Scientist: The target is an integron-associated effector binding protein domain-containing protein from a marine sediment metagenome.

Target sequence: MDQIEHEIVNIDNKKMIVGVELANAEKMAGHILYMWVKLCPQLGKIKGAIDPSTLYGIWHQVDENGNHRKYLVGAEVNNIDSIPDGMQSVIISSGKYVKTTVIEHCGWIPKGWQSSGDWTKQNQMKSVLSKPFFEKYNTQQEVTEKYSVELYRPIE

Starting minibinder: NYTPWEVKYFLAFIFLVLYQRKADEEKVRRGAKSIFKVFGGFDSFREFLESLLEASKGNPRVSSAVRRVLEDPSVDTILDLLKALLQ

The two are predicted to dock like this:
């Protein structure tokens, strides 16, 4: 029955993510799908990748209206000493997050983000817009209409 | 009714799983059936495909496959699109 679940979690240590980035991503749904198409064949170029079955989609760089302007698709690495040409890095900060698990339909991720924001407000918490918001994908799941994806909203 | 963003997240997840698991043709076809079942009759699917067409214009294999879905949305044309994306 519960298809969207929320909990407060701590990320104890920052995460370093390397991947492909698009500016003004909030307006270009097809371009974002194509970022994954470009990233996946290049995953082998990312040195120090921790877990290739776990991939990240990261909204960051907030504008004056509170909107994230950039989206990065990538993998977690143990260092950013060397970044492939054409790729960028983003740091996922340590700290408190609202973790939202979307369990049913992957088209529901936008509803998951909205629910995350509503739940944060209902519980008297404040989002930290200056920190990245991110999606964590377990790619070992079966191809079905149902799956789980984790959404992370930074809070104070 | 779905938005182009909801279509994007669904297709992105299907692509990721198919790619990372090195899916055989049967699994790719299962993905195509799922996409068609959920989105095959919605304007947002066409809107998303038009955005994807623009994004893929430097890759004729992909852009041709997108055009074929736009002209005839079906399990078979979506299957061909997934195959193009996976290469």

Colleague: All structures and changes in binding here are computed predictions, with no measurement to confirm them.

Scientist: What's the likely effect of R21K on the starting binder?

Colleague: Likely no real change. Arg21, in the binder's first helix, forms a salt bridge with target Glu142 and hydrogen-bonds to the backbone of target Gln140. Lysine keeps both, so either long, positive side chain seems to serve. The starting design remains the baseline.

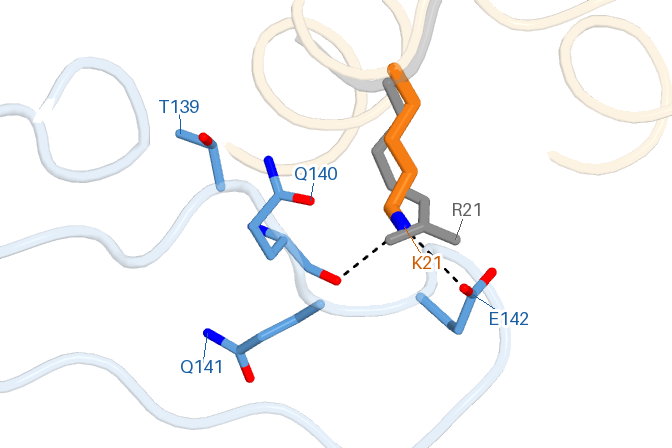
R21K beside target Gln140 and Glu142, with the old side chain gray, the new one orange and target residues blue. In every panel, a dashed line is a polar contact in that particular model; the text follows the consensus of the predictions, so the two can differ.

Scientist: Which binds more strongly, E6M+L11H or the baseline?

Colleague: The baseline, by a wide predicted margin. In the first helix, Met6 loses glutamate's contacts with target Gly107 and Pro110. Leu11 lay against target Leu33, whereas His11 only grazes Gly107 and Tyr147 as the binder shifts. Either mutation could be responsible.

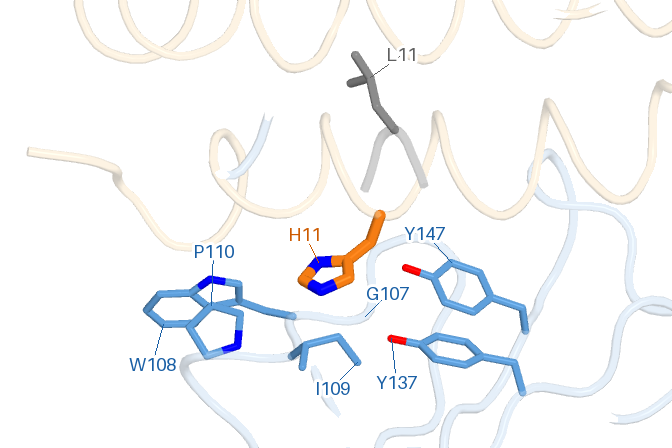
L11H near target Gly107 and Tyr147, with the old binder overlaid on the new pose.

Scientist: Would Y9F+L11N compromise the binder's hold?

Colleague: Yes, probably severely. Binder Tyr9 hydrogen-bonds to target Trp59 and Glu135 and rests against Ile109 and Pro110. Phenylalanine lacks the hydroxyl and keeps no stable contact. The binder docks differently, with Asn11 at target Cys106 and Gly107. Both candidates with a polar residue at 11 disturb the pose, though neither isolates it.

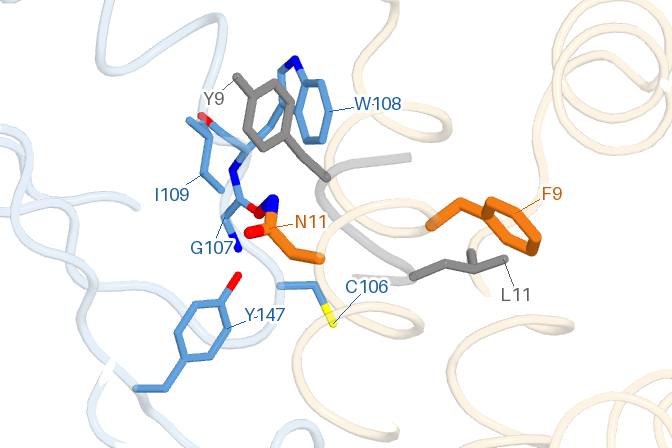
Y9F+L11N near target Cys106, Gly107 and Ile109, with the old binder overlaid on the new pose.

Scientist: Will Y9W+L16I let it engage the target more strongly?

Colleague: No, less strongly in the prediction. Trp9 reaches target Tyr71 and Tyr137 but forfeits tyrosine's hydrogen bonds. Further along the helix, Ile16 keeps leucine's contact with target Trp36 while trading Tyr137 for Thr139. Extra ring surface may not repay lost polar pairing, though isoleucine could also contribute.

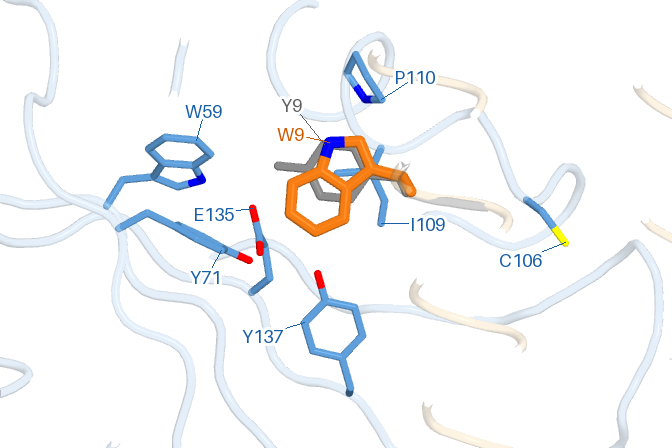
Y9W among target Trp59, Tyr71, Glu135 and Tyr137.

Scientist: What should we expect from Q20R?

Colleague: Little predicted difference. Gln20, in the first helix, hydrogen-bonds to target Thr139 and the Pro52 backbone. Arginine keeps the backbone bond, loses the other and reaches target Leu43, apparently an even trade. The baseline still has no mutations.

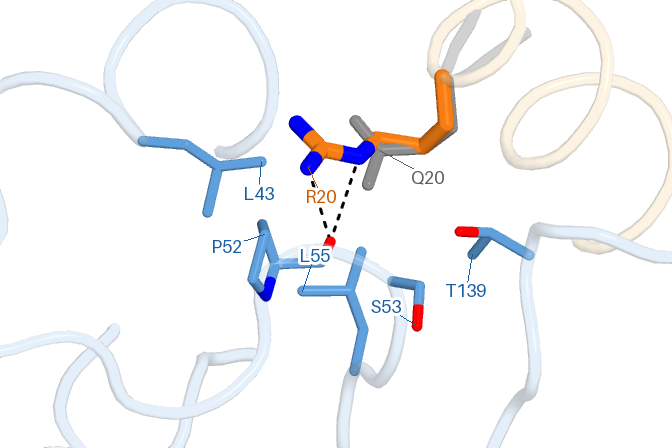
Q20R with target Leu43, Pro52 and Thr139.

Scientist: How does F10Y compare with the baseline?

Colleague: The variant appears stronger. Both rings, on the first helix, lie against target His105, and binder Arg21 gains contact with target Gln140. A hydroxyl may suit this polar neighbor, but no new hydrogen bond appears, so the contacts leave the gain largely unexplained. F10Y joins the baseline.

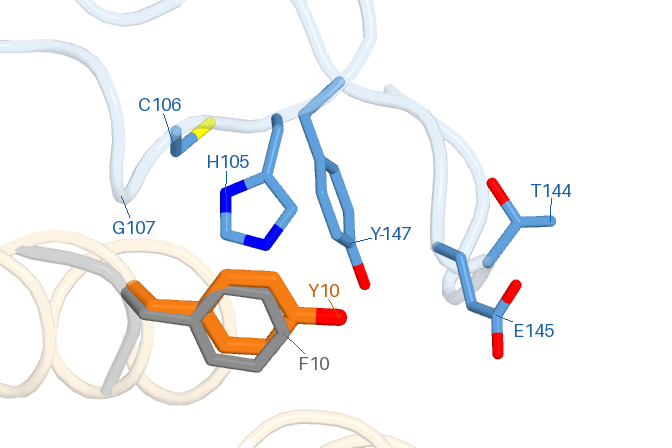
F10Y beside target His105.

Scientist: Would F13E+E54N weaken the hold?

Colleague: Yes, it probably would. Binder Phe13 sits among target Cys106, Tyr137, Gln141, Tyr147 and Val149. Glutamate hydrogen-bonds to Gln141 but gives up Tyr137 and Val149. In the third helix, Asn54 adds a hydrogen bond to target His31. I suspect that putting a charge in a largely nonpolar pocket outweighs those bonds.

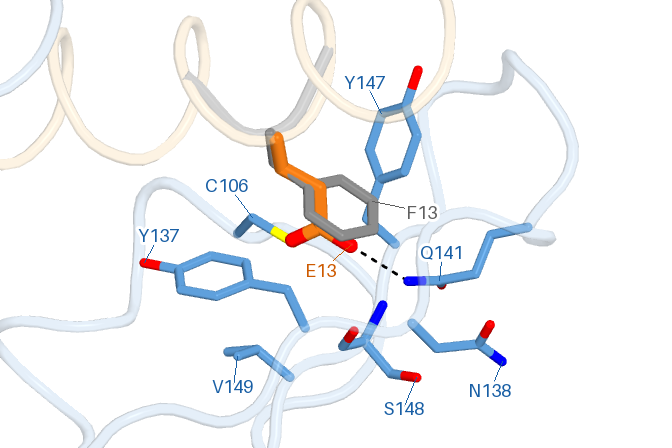
F13E among target Cys106, Tyr137, Gln141 and Tyr147.

Scientist: Will L16A+Y19E strengthen binding?

Colleague: No, predicted binding is far weaker. Ala16 still touches target Trp36 but no longer reaches Tyr137. Binder Tyr19 covered target Cys40 and Pro41, while glutamate retains only Cys40. Both mutations strip nonpolar surface from the first helix, a plausible shared cause.

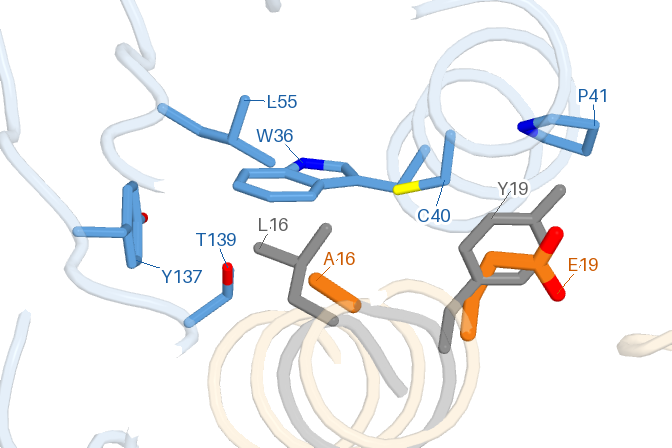
L16A+Y19E facing target Trp36, Cys40, Pro41 and Tyr137.

Scientist: What's the likely effect of V17A+R21M?

Colleague: Likely a loss in binding. Binder position 17 exchanges target Thr139 for Val143. Uncharged Met21 loses the salt bridge to target Glu142 and the backbone bond to Gln140. Since lysine kept those and was tolerated, their loss is a reasonable suspect, although the smaller alanine may matter too.

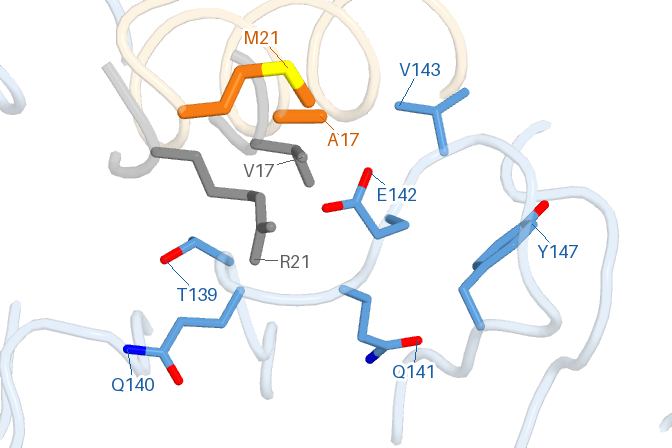
V17A+R21M beside target Thr139, Gln140, Glu142 and Val143.

Scientist: Rank F13M+L85M against the baseline.

Colleague: The variant is predicted to bind more strongly. Met13 keeps target Cys106, Tyr137 and Tyr147 while letting go of Gln141 and Val149. In the fifth helix, Met85 touches target Leu33 and Val37, as leucine did. Binder Lys27 and Arg30 also reach target Val143. A flexible, nonpolar residue at 13 may let the binder settle better, but the credit belongs to the pair. Both join F10Y in the baseline.

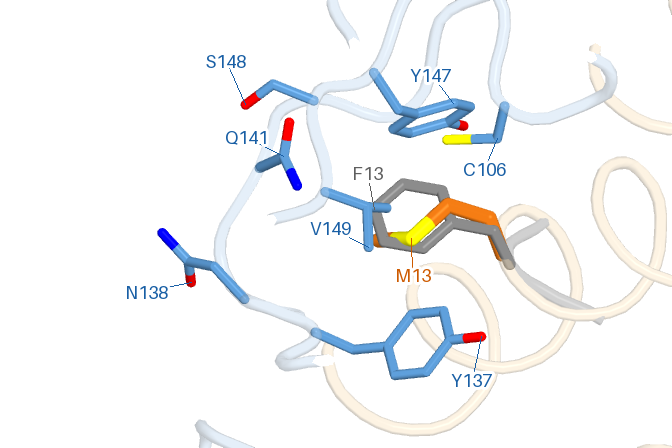
F13M among target Cys106, Tyr137 and Tyr147.

Scientist: Would E6K loosen the hold?

Colleague: Yes, that's likely. Lysine touches target Gly107 and Pro110 just as glutamate does, so the contacts don't explain it. Target Lys111 is nearby, and I infer that a negative charge suits that neighborhood better than a positive one.

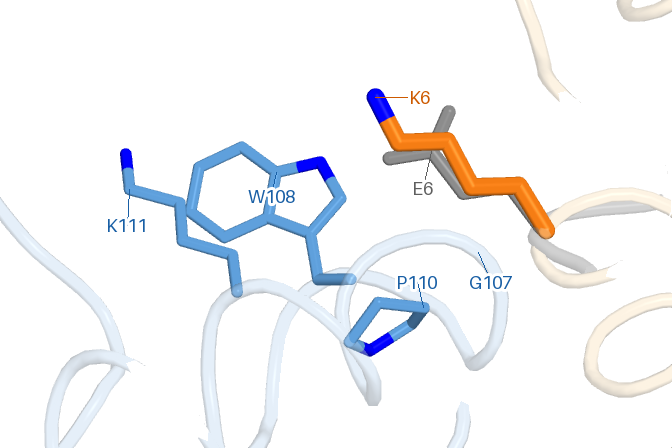
E6K near target Gly107, Pro110 and Lys111.

Scientist: Will K8R make it engage more strongly?

Colleague: No, about as strongly, by prediction. Lys8, in the first helix, lies along target Ala29, Ile32 and Leu33. Arginine drops Leu33 and hydrogen-bonds to target Tyr71, while binder Gln20 loses its bond to target Thr139. The changes seem to cancel, and Lys8 stays.

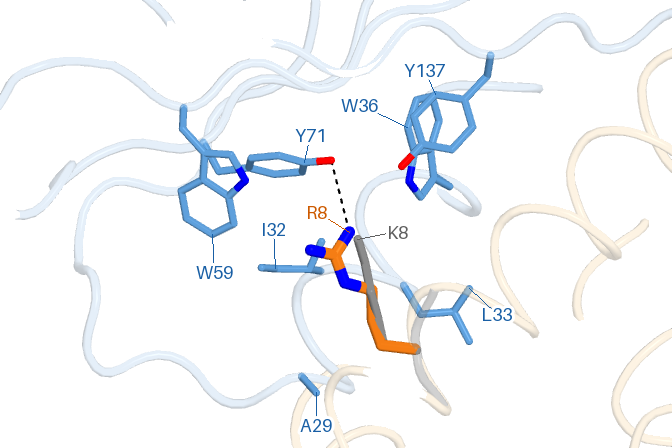
K8R with target Ala29, Ile32, Leu33 and Tyr71.

Scientist: What is V17F+M85Q likely to do?

Colleague: Cause a large predicted loss in binding. Binder Val17 now sits against target Val143 and Tyr147. Phenylalanine keeps Val143 but leaves Tyr147 for Gln141 and Glu142. Gln85 retains target Val37 and loses Leu33. The ring may be too bulky, the amide too polar, or both.

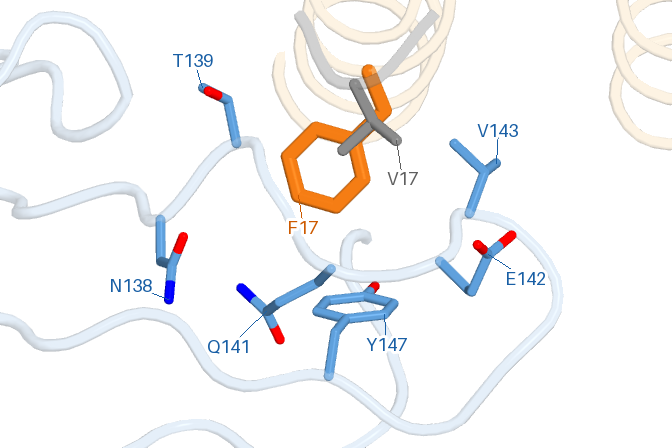
V17F near target Gln141, Glu142, Val143 and Tyr147.

Scientist: Which comes out stronger, A12F+L16Y or the baseline?

Colleague: The baseline appears much stronger. Binder Ala12 only brushes target Leu33 and Trp36. Phe12 takes over Trp36 and Tyr137, previously Leu16's partners, while Tyr16 points toward target Cys40, Leu55 and Thr139. Binder Phe15 also loses target Trp36. Adding these rings a helical turn apart probably crowds the interface.

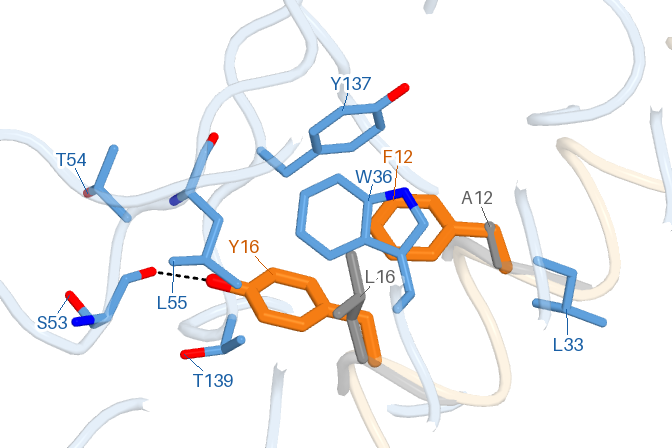
A12F+L16Y near target Trp36, Leu55, Tyr137 and Thr139.

Scientist: Would W5M+S51Q compromise the hold?

Colleague: Unlikely; it would probably tighten. Trp5, early in the first helix, spreads over the target from Ala25 to Ala29, plus Ile32 and Trp59. Methionine keeps only Glu26, Ala29 and Ile32. In the third helix, Ser51 hydrogen-bonds to the backbone of target Gly30, and the longer glutamine adds the backbones of Lys27 and Ala29. Those bonds may drive the gain, perhaps using room the tryptophan vacates, but neither mutation is tested alone. Both enter the baseline.

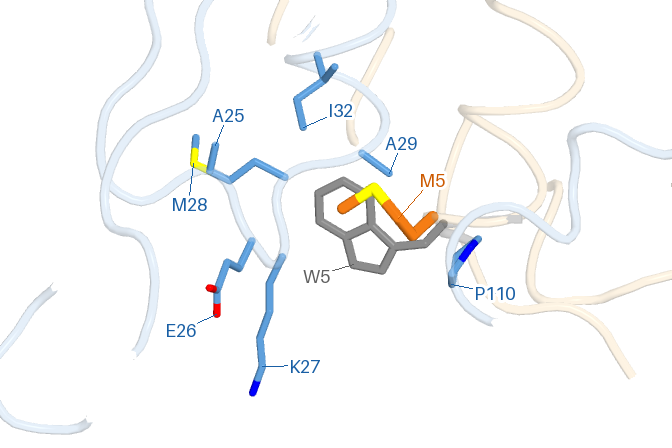
W5M beside target Glu26, Ala29 and Ile32.

Scientist: Will L52E give stronger engagement?

Colleague: No, it's predicted to be much weaker. Leu52, in the third helix, rests against target Leu33 and Tyr34. Glutamate loses Tyr34, and binder Tyr9 loses its hydrogen bond to target Trp59. A new salt bridge from binder Glu6 to target Lys111 doesn't compensate. A charge against this nonpolar patch is probably costly.

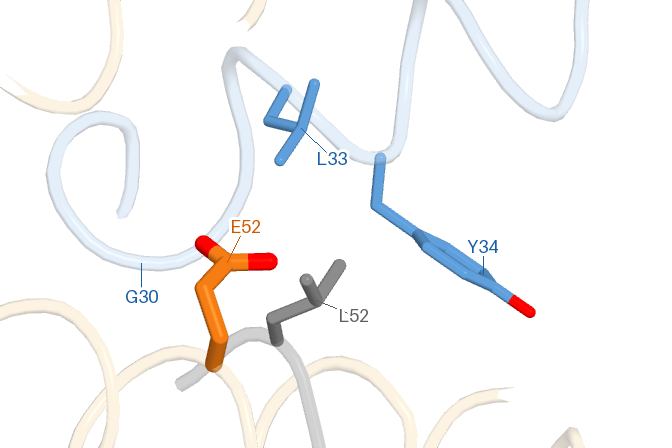
L52E facing target Leu33 and Tyr34.

Scientist: What's the likely effect of L52V?

Colleague: Likely no real change. Valine touches target Gly30 instead of Leu33 and Tyr34, while binder Val62 picks up Tyr34. Losing leucine's contacts is thus tolerable, suggesting that glutamate's problem is its charge. Leu52 stays.

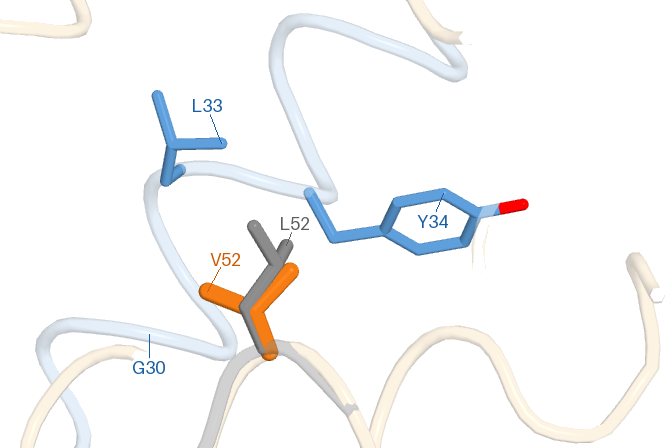
L52V near target Gly30, Leu33 and Tyr34.

Scientist: Which design is best overall?

Colleague: The one carrying W5M+F10Y+F13M+S51Q+L85M. It is predicted to bind far better than the start, with a confidently modelled interface.

Final sequence: NYTPMEVKYYLAMIFLVLYQRKADEEKVRRGAKSIFKVFGGFDSFREFLEQLLEASKGNPRVSSAVRRVLEDPSVDTILDLLKAMLQ

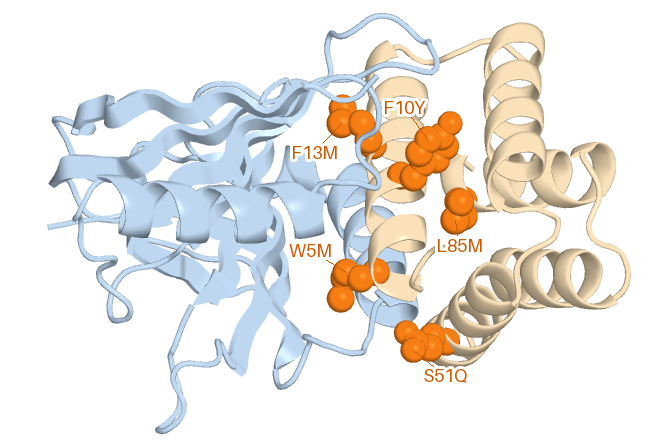
The final complex, with the target pale blue, the binder pale orange and side chains that differ from the start as orange spheres.

Scientist: So what does this target want from a binder?

Colleague: The predictions favor a first helix that combines fitted nonpolar side chains with polar anchors. That means Tyr9 bonding to target Trp59 and Glu135, Tyr10 against target His105, glutamate at 6, and arginine or lysine at 21 for target Glu142. The nonpolar face has Met13 and Val17 by target Tyr147, Leu16 by Trp36 and Tyr137, and Tyr19 over Cys40 and Pro41, with Ala12 kept small and Leu11 retained.

Around target residues 26 to 37, they favor Met5 paired with the backbone-bonding Gln51, leucine or valine at 52, and Met85, which arrives together with Met13. Binder positions 8 and 20 accept arginine without predicted benefit.

The clearest things to avoid are a negative charge at 52 and a positive one at 6. Paired mutations also caution against replacing Tyr9, shrinking Leu16, putting polar residues at 11, 13 or 85, placing glutamate at 19, and adding bulky rings at 12, 16 or 17.